# Side-chain changes in a nanobody against a DUF4248 domain-containing protein

The surface covered by the starting nanobody comprises a helix near the target's C-terminus, the loop that follows it, and the edge of an earlier helix. The target is a DUF4248 domain-containing protein from *Larkinella terrae*.

Target sequence: MVTTMKKQGPGFRKKVNLFEYDPNRIAFETAYKSFGRSHRQIARQEFCKIHGIQEHTFRAKLCGVQKTYEREAQWMQLFDPYTQAMA

Starting nanobody: QVQLQESGGGLVQAGESLRLSCAASGGPLSKHPSGWFRQAPGKEREFVASIGAQGIPRYAMDFVKGRFTISRDNSKNTLYLQMNSLKPEDTAVYYCAARRRSDRSSPGGGKIYWGQGTQVTVSS

Backbone model:
């Protein structure tokens, strides 16, 4: 007898990342993706350095697995990739 | 540290223009990324525009691009936001912000300095 996989019952919800619709995550991702590819790399590297996090944590913030705080979104909105190029 | 003071807000009719100013003291804006945010009643503070040390602007969402222009006058250490074709949806308190520059001489690049805000009200 082939056992069918249990169907999800009434009220089953799709797994979503806890912070997927958080306004700070959306603002953070929007600012980050406003940069071209090479500038995104600089923004990511500087963000991780200043905030003391690893790159996998950065990606978790982008997709909403981890919380992005308002000042982190604002940091990205105020990021200037050309400051690093002039150093 | 850096202190920011906004001015130029007020009550205007839809379709009119305003220019906001943000005078800075305690450090040169030419060395700190800076920008404008706004907060409407009952809403989260949202990004409007920023300008980097080289004077290159960035704008939030396409609907403000083309109506709003950010600029900086380094000799006056003042940031500006020119707002044209104002709509009632632009009604908000507008805040000036500057991010502390971080390099080997000035650590602490995560801190943001805020002005007290200036009210803009656009009536229909």
């Amino acid at each position: 007898m082939v056992t069918t996989m249990k169907k999800q019952g009434p009220g089953f919800r799709k797994k979503v990342n806890l912070f997927e619709y958080d306004p700070n995550r959306i603002a953070f991702e929007t600012a980050y993706k406003s940069f071209g590819r090479s500038h995104r790399q600089i923004a990511r590297q500087e963000f991780c350095k200043i905030h003391g996090i690893q790159e996998h944590t950065f990606r978790a913030k982008l997709c909403g697995v981890q919380k992005t705080y308002e000042r982190e979104a604002q940091w990205m909105q105020l990021f200037d990739p050309y400051t690093q190029a002039m150093a | 540290q850096v202190q920011l003071q906004e001015s130029g807000g007020g009550l205007v009719q839809a379709g009119e223009s305003l220019r906001l100013s943000c005078a800075a003291s305690g450090g040169p804006l030419s060395k700190h990324p800076s920008g404008w945010f706004r907060q409407a009643p009952g809403k989260e503070r949202e990004f409007v525009a920023s300008i980097g040390a080289q004077g290159i602007p960035r704008y939030a969402m396409d609907f403000v691009k083309g109506r709003f222009t950010i600029s900086r006058d380094n000799s006056k250490n003042t940031l500006y936001l020119q707002m044209n074709s104002l709509k009632p949806e632009d009604t908000a308190v507008y805040y000036c912000a500057a991010r502390r520059r971080s390099d080997r001489s000035s650590p602490g690049g995560g801190k943001i300095y805020w002005g007290q805000g200036t009210q803009v009200t656009v009536s229909s």

All structures and binding effects are computed, and none has been tested experimentally. Numbering runs sequentially along each chain rather than following an antibody scheme. Every change is in the binder, and each mutant is built on and compared with the incumbent, the best design so far.

## 1. I56M

I56M is expected to leave affinity for the target essentially intact. In CDR2, I56 rests against target Y82, whereas the more flexible methionine finds no lasting partner. This hydrophobic contact appears to contribute little, and the starting design remains the incumbent.

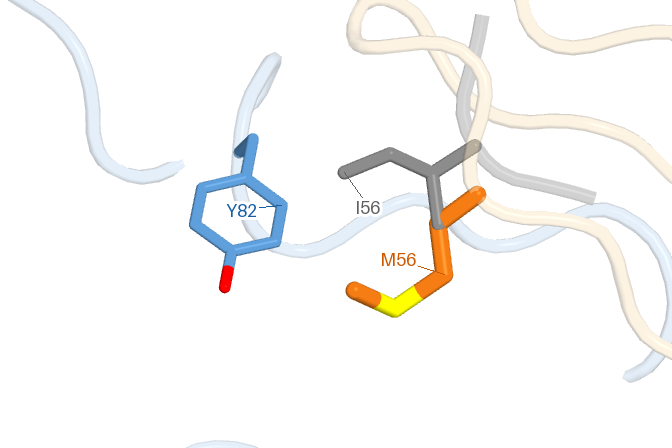
I56M beside target Y82, with the old side chain gray, the new one orange and target residues blue. Here and below, any dashes link polar atoms that lie close in one sampled model; the text follows the consensus of the predictions, so the two can differ.

## 2. S50K

The predicted verdict on S50K is detrimental. CDR2 residue S50 hydrogen-bonds to the backbone of target Q77. Lysine keeps that bond, reaches the backbone of F79 and lies against Q77 and L78, but binder R58 loses its contacts with target S34 and F35. The long cation may intrude where the arginine already binds. Serine stays.

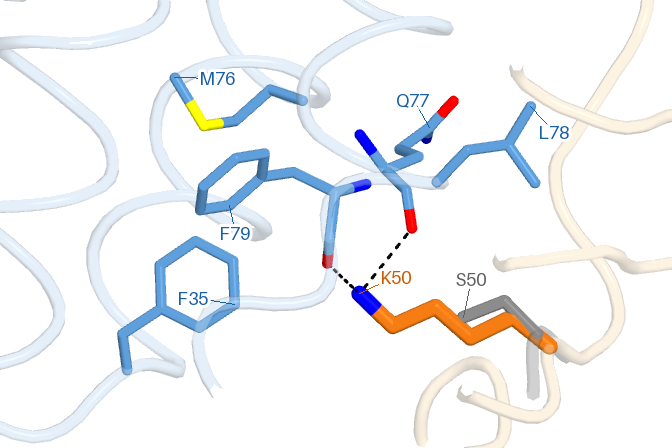
S50K with target F35 and M76 through F79.

## 3. R58F

The R58F mutant shows far poorer predicted binding. From CDR2, R58 hydrogen-bonds to target S34, leans on F35, and donates hydrogen bonds to the backbone of M76, Q77 and F79, where a helix ends. Phenylalanine merely rests against target A31 and S34. Helix ends expose carbonyl oxygens that suit a guanidinium group, and an aromatic ring probably leaves them unsatisfied. The change is discarded.

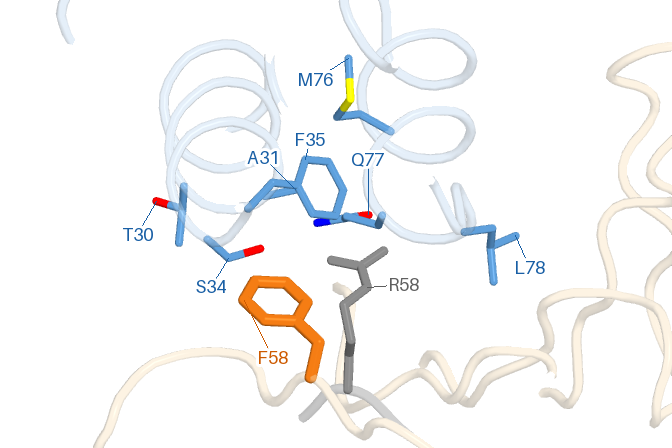
R58F with nearby target residues, including A31, S34, F35, M76 and Q77.

## 4. R58L+S102N

Modeled binding by R58L+S102N trails the incumbent by a wide margin. Leucine only grazes target S34, F35 and Q77 and cannot replace the arginine's hydrogen bonds. Position 102, in CDR3, has no persistent contact as either serine or asparagine. The loss of R58 is the likelier cause, although the pair does not isolate it. Neither change is kept.

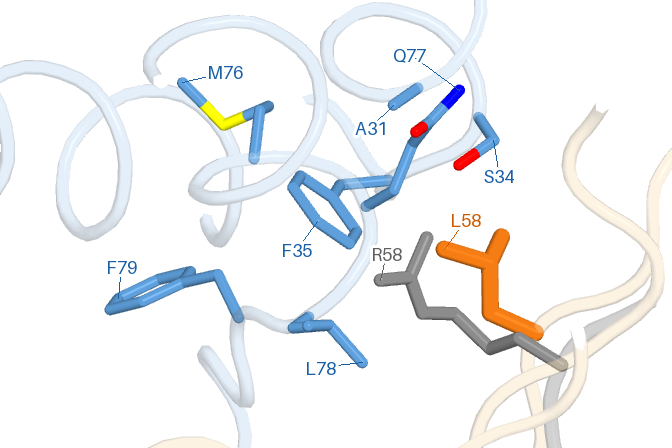
R58L with target A31, S34, F35 and M76 through F79.

## 5. A97F

Binding after A97F is predicted to be much weaker. A97, at the base of CDR3, lightly touches target L78. With phenylalanine there, the complex cannot be placed reliably, so its contacts are unknown. A large ring may simply not fit beside L78. Alanine is retained.

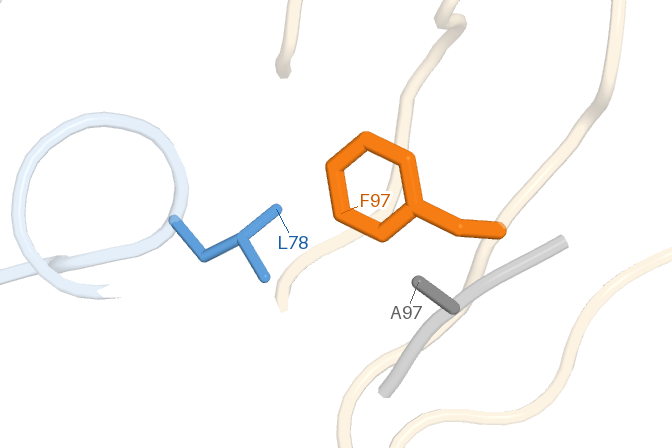
A97F and target L78.

## 6. G35V

G35V is expected to lower affinity sharply. The CDR1 glycine only brushes target L78, and valine makes fuller contact, but the binder shifts. Although binder P33 gains contact with L78, F37 loses it, S50 loses its bond to the target Q77 backbone, and I112 leaves target Q74. Glycine probably provides the clearance that lets the helix seat, and it stays.

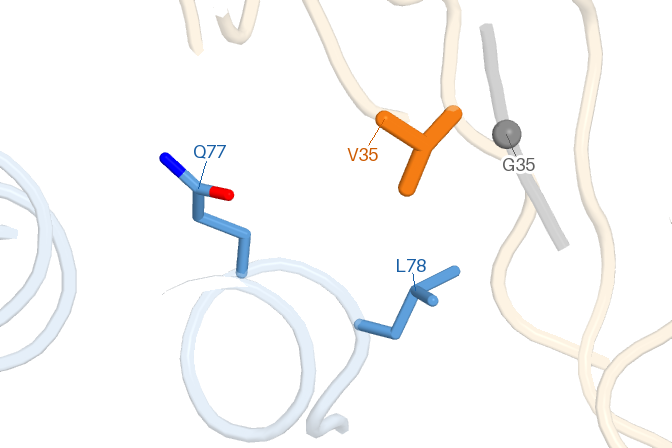
G35V with target Q77 and L78.

## 7. I56P

In the prediction, I56P proves inconsequential. Proline preserves isoleucine's contact with target Y82. Among the accompanying adjustments, binder Q54 moves from target Y82 to T83, and binder P33 and R99 gain interactions with target L78. This part of CDR2 seems to tolerate even a constrained backbone, but the incumbent stands.

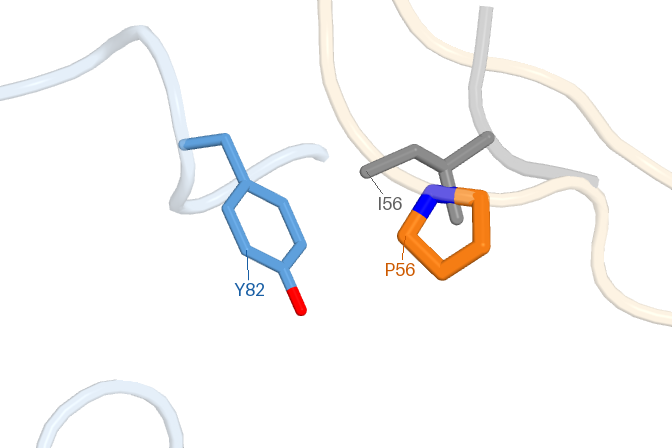
I56P beside target Y82, with the old binder superimposed on the new pose.

## 8. G52P+R58W

The G52P+R58W mutant shows much poorer modeled binding. In the incumbent, CDR2 residue G52 sits at the fringe of target D80, while R58 bonds to the helix end. The mutant yields no dependable binding arrangement. Proline could distort the loop, and tryptophan cannot reproduce arginine's hydrogen bonding, so either or both may be responsible. Both are dropped.

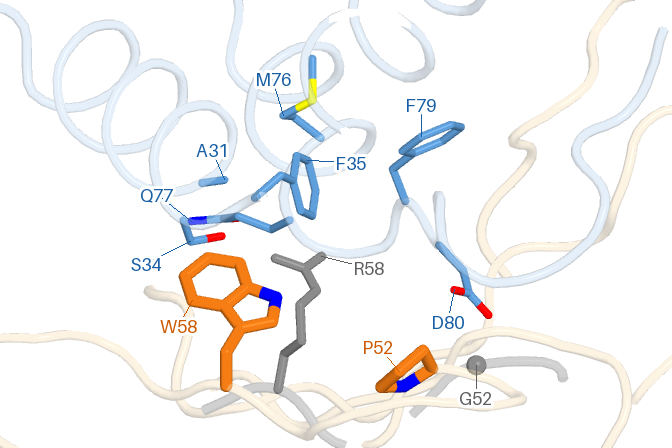
G52P+R58W with target A31, S34, F35, M76, Q77, F79 and D80.

## 9. R58K

Predicted binding by R58K falls behind that of the incumbent. Lysine retains hydrogen bonds to the backbone of target Q77 and F79 but gives up M76, S34 and F35. The penalty is milder than with phenylalanine, which suggests that a cationic donor helps, while arginine's broad, planar group is needed to span both parts of the site. R58 remains.

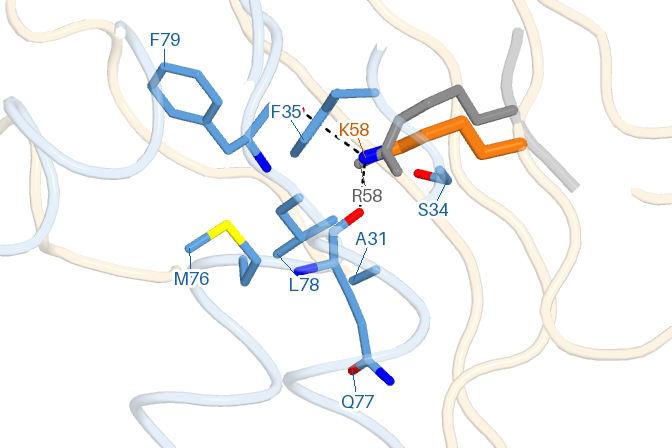
R58K with target A31, S34, F35 and M76 through F79.

## 10. R99A

Binding after R99A is computed to be stronger. In CDR3, R99 lies against target W75 and L78 without forming a salt bridge. Alanine keeps only the L78 contact; binder S50 also settles against L78, while binder R101 leaves target T83. Removing a charge from a hydrophobic patch plausibly outweighs the lost contact area. R99A becomes the incumbent.

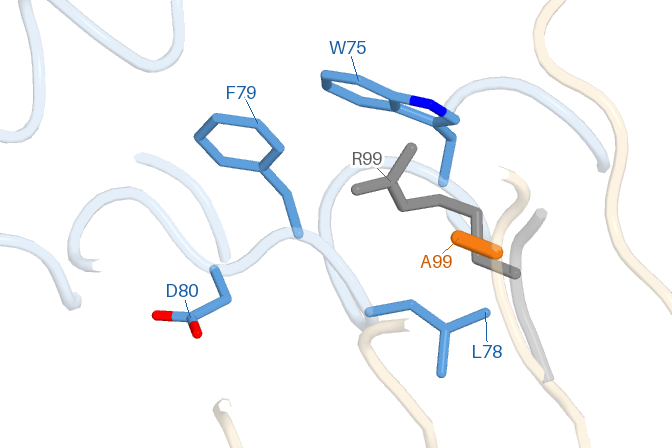
R99A with target W75, L78, F79 and D80.

## 11. A53R

A53R is expected to make little difference to affinity. This CDR2 position hydrogen-bonds to target D80 through its backbone, an interaction that arginine preserves. The longer side chain also reaches target T83, and binder Q54 and I112 pick up target M86 and W75, respectively. These additions bring no evident return, and the change is not adopted.

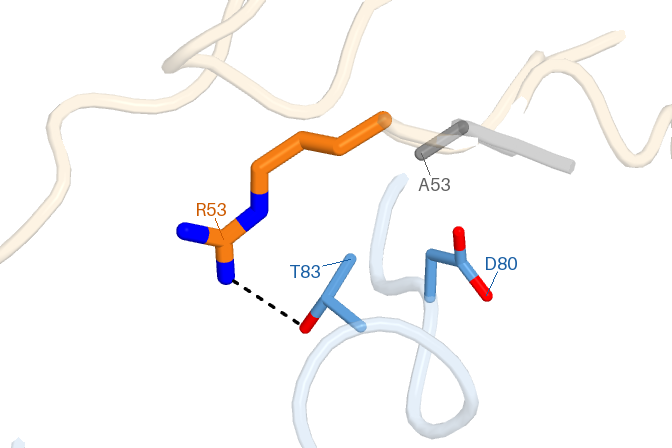
A53R with target D80 and T83.

## 12. A99L

A99L is judged beneficial in the model. Where alanine meets only target L78, leucine fits against W75, L78 and F79. It appears to fill the hydrophobic patch without the cost of burying arginine's charge. The improvement comes even though binder R58 loses its hydrogen bond to target S34, so that bond alone seems dispensable. The L99 design is the new incumbent.

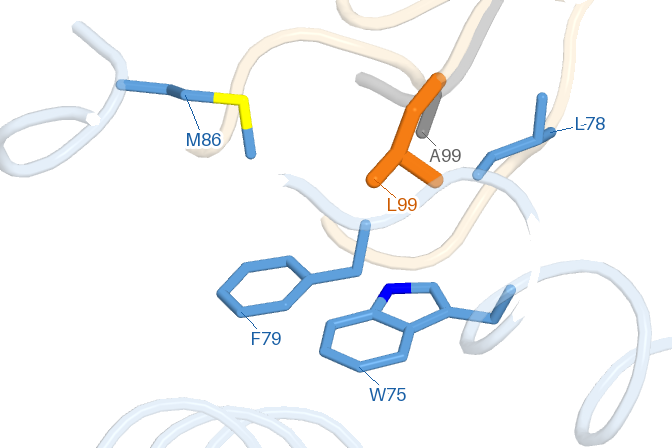
A99L with target W75, L78, F79 and M86.

## 13. A97H+R101Y

The A97H+R101Y mutant shows markedly poorer predicted binding. Both changes lie in CDR3. Histidine contacts target L78, as alanine now does, and tyrosine loses the arginine's marginal contact with target A87. These differences do not explain so large a drop. Crowding at position 97 would agree with A97F, but R101Y may also contribute. The incumbent is unchanged.

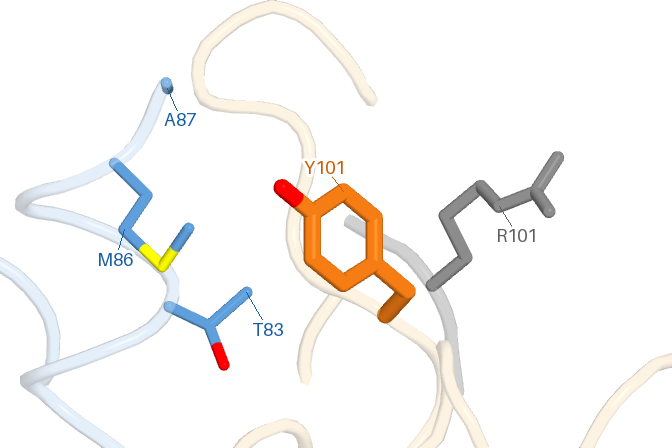
R101Y with target T83, M86 and A87.

## 14. I56F+S102T

Computed binding by I56F+S102T resembles that of the incumbent. Phenylalanine in CDR2 makes looser contact with target Y82 than isoleucine does. In CDR3, serine skims target E46, I50 and M86, while threonine, with its extra methyl group, settles against I50. The effects may be small or may cancel, and neither change is carried forward.

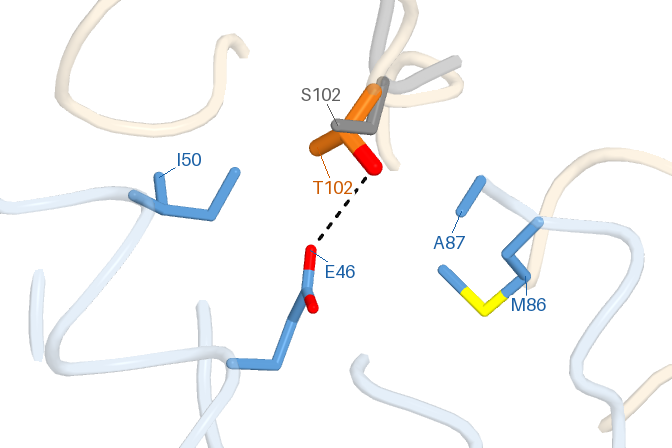
S102T with target E46, I50, M86 and A87.

## 15. L99N+G109S

Binding after L99N+G109S is predicted to be weaker. Asparagine keeps target L78 but loses W75 and F79, and binder S50 and A97 also lose contact with L78. CDR3 position 109 only grazes target I50, whether glycine or serine. A polar amide in the hydrophobic patch is the probable cause, consistent with the arginine, alanine and leucine results, though it is not tested alone. The pair is rejected.

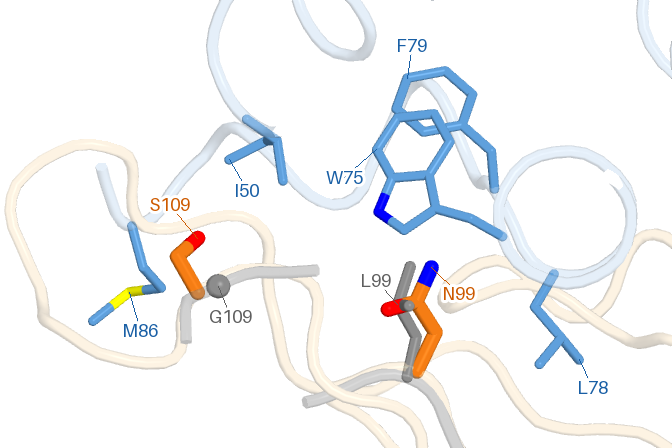
L99N+G109S with target I50, W75, L78, F79 and M86.

## 16. A53R+G109S

A53R+G109S is expected to leave affinity about where it is. Like alanine, R53 bonds to target D80 through its backbone and touches T83, and here it adds a salt bridge to D80 and a hydrogen bond to T83. S109 remains at the margin of target I50. The new polar interactions may only repay the cost of displacing water. Neither change is kept, and the neutral result further points to L99N as the liability in the previous mutant.

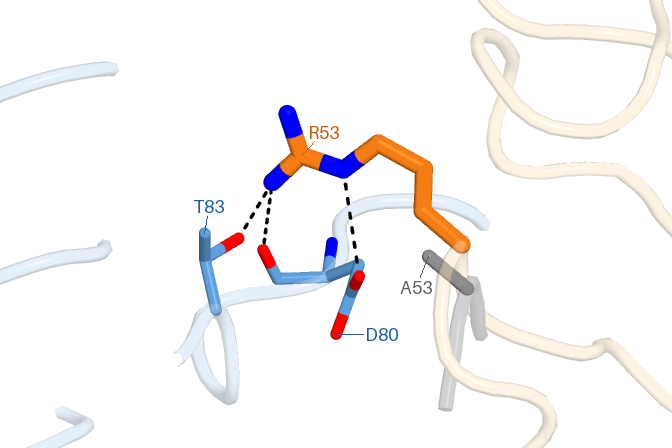
A53R with target D80 and T83.

## 17. Q54S+G110Y

The modeled verdict on Q54S+G110Y is beneficial. In CDR2, Q54 has only glancing contact with target D80 and Y82; serine hydrogen-bonds to D80 through both backbone and side chain and rests against Y82. In CDR3, G110 hardly reaches target I50 and W75; tyrosine nestles among I50, H51, R71 and W75 and hydrogen-bonds to H51 and R71, including the R71 backbone.

Elsewhere, binder R58 gains bonds to target S34 and the A31 backbone, binder P33 trades target D80 for L78, and binder A97 and L99 lose target L78 and F79, respectively. Both new side chains look well matched to their sites, but their contributions cannot be separated. Both are carried forward.

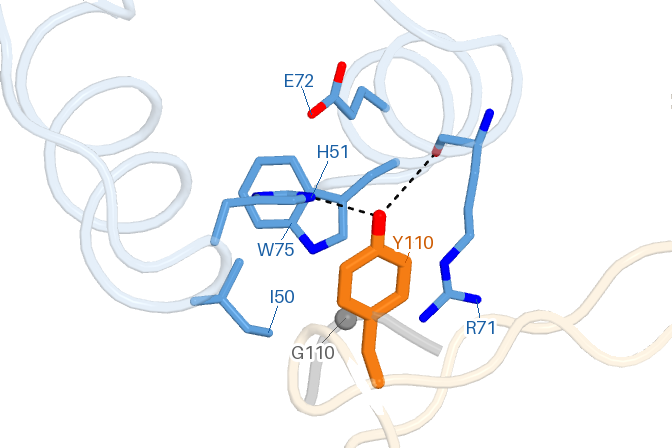
G110Y with target I50, H51, R71, E72 and W75.

## Final design and the target's preferences

The best design overall is Q54S+R99L+G110Y relative to the start. It is predicted to bind far better than the starting nanobody, with a confidently modeled interface.

Final sequence: QVQLQESGGGLVQAGESLRLSCAASGGPLSKHPSGWFRQAPGKEREFVASIGASGIPRYAMDFVKGRFTISRDNSKNTLYLQMNSLKPEDTAVYYCAALRRSDRSSPGGYKIYWGQGTQVTVSS

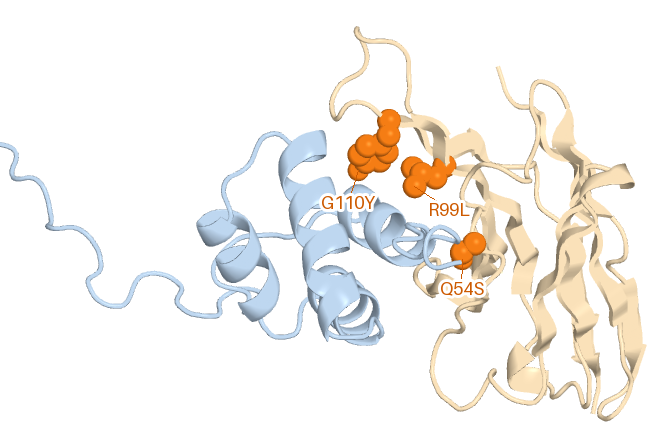
The final complex, with the target pale blue, the binder pale orange and side chains that differ from the start as orange spheres.

The predictions favor a binder that surrounds the target helix bearing Q74, W75, Q77 and L78. Binder position 99 does best with a hydrophobic side chain against W75 and L78, with leucine ahead of alanine and alanine ahead of arginine. Framework residues F37, F47 and W114, together with P33 and I112, complete the cover, although none of these is varied.

At the end of that helix, the models favor arginine at binder position 58, bonded to the target backbone at M76, Q77 and F79, with the small S50 alongside. On the flanks, they favor serine at 54, facing target D80, together with tyrosine at 110, in the site formed by target I50, H51, R71 and W75. This preference is established only for the pair. Binder positions 53 and 56 tolerate the substitutions tried without a predicted gain.

The predictions argue against replacing R58, placing lysine at 50, putting a charged or polar group at 99, and adding bulk at 35 or 97, where target L78 appears to need room. Additional contacts alone do not ensure better predicted binding; they seem to help when their chemistry suits the site and the helix stays seated.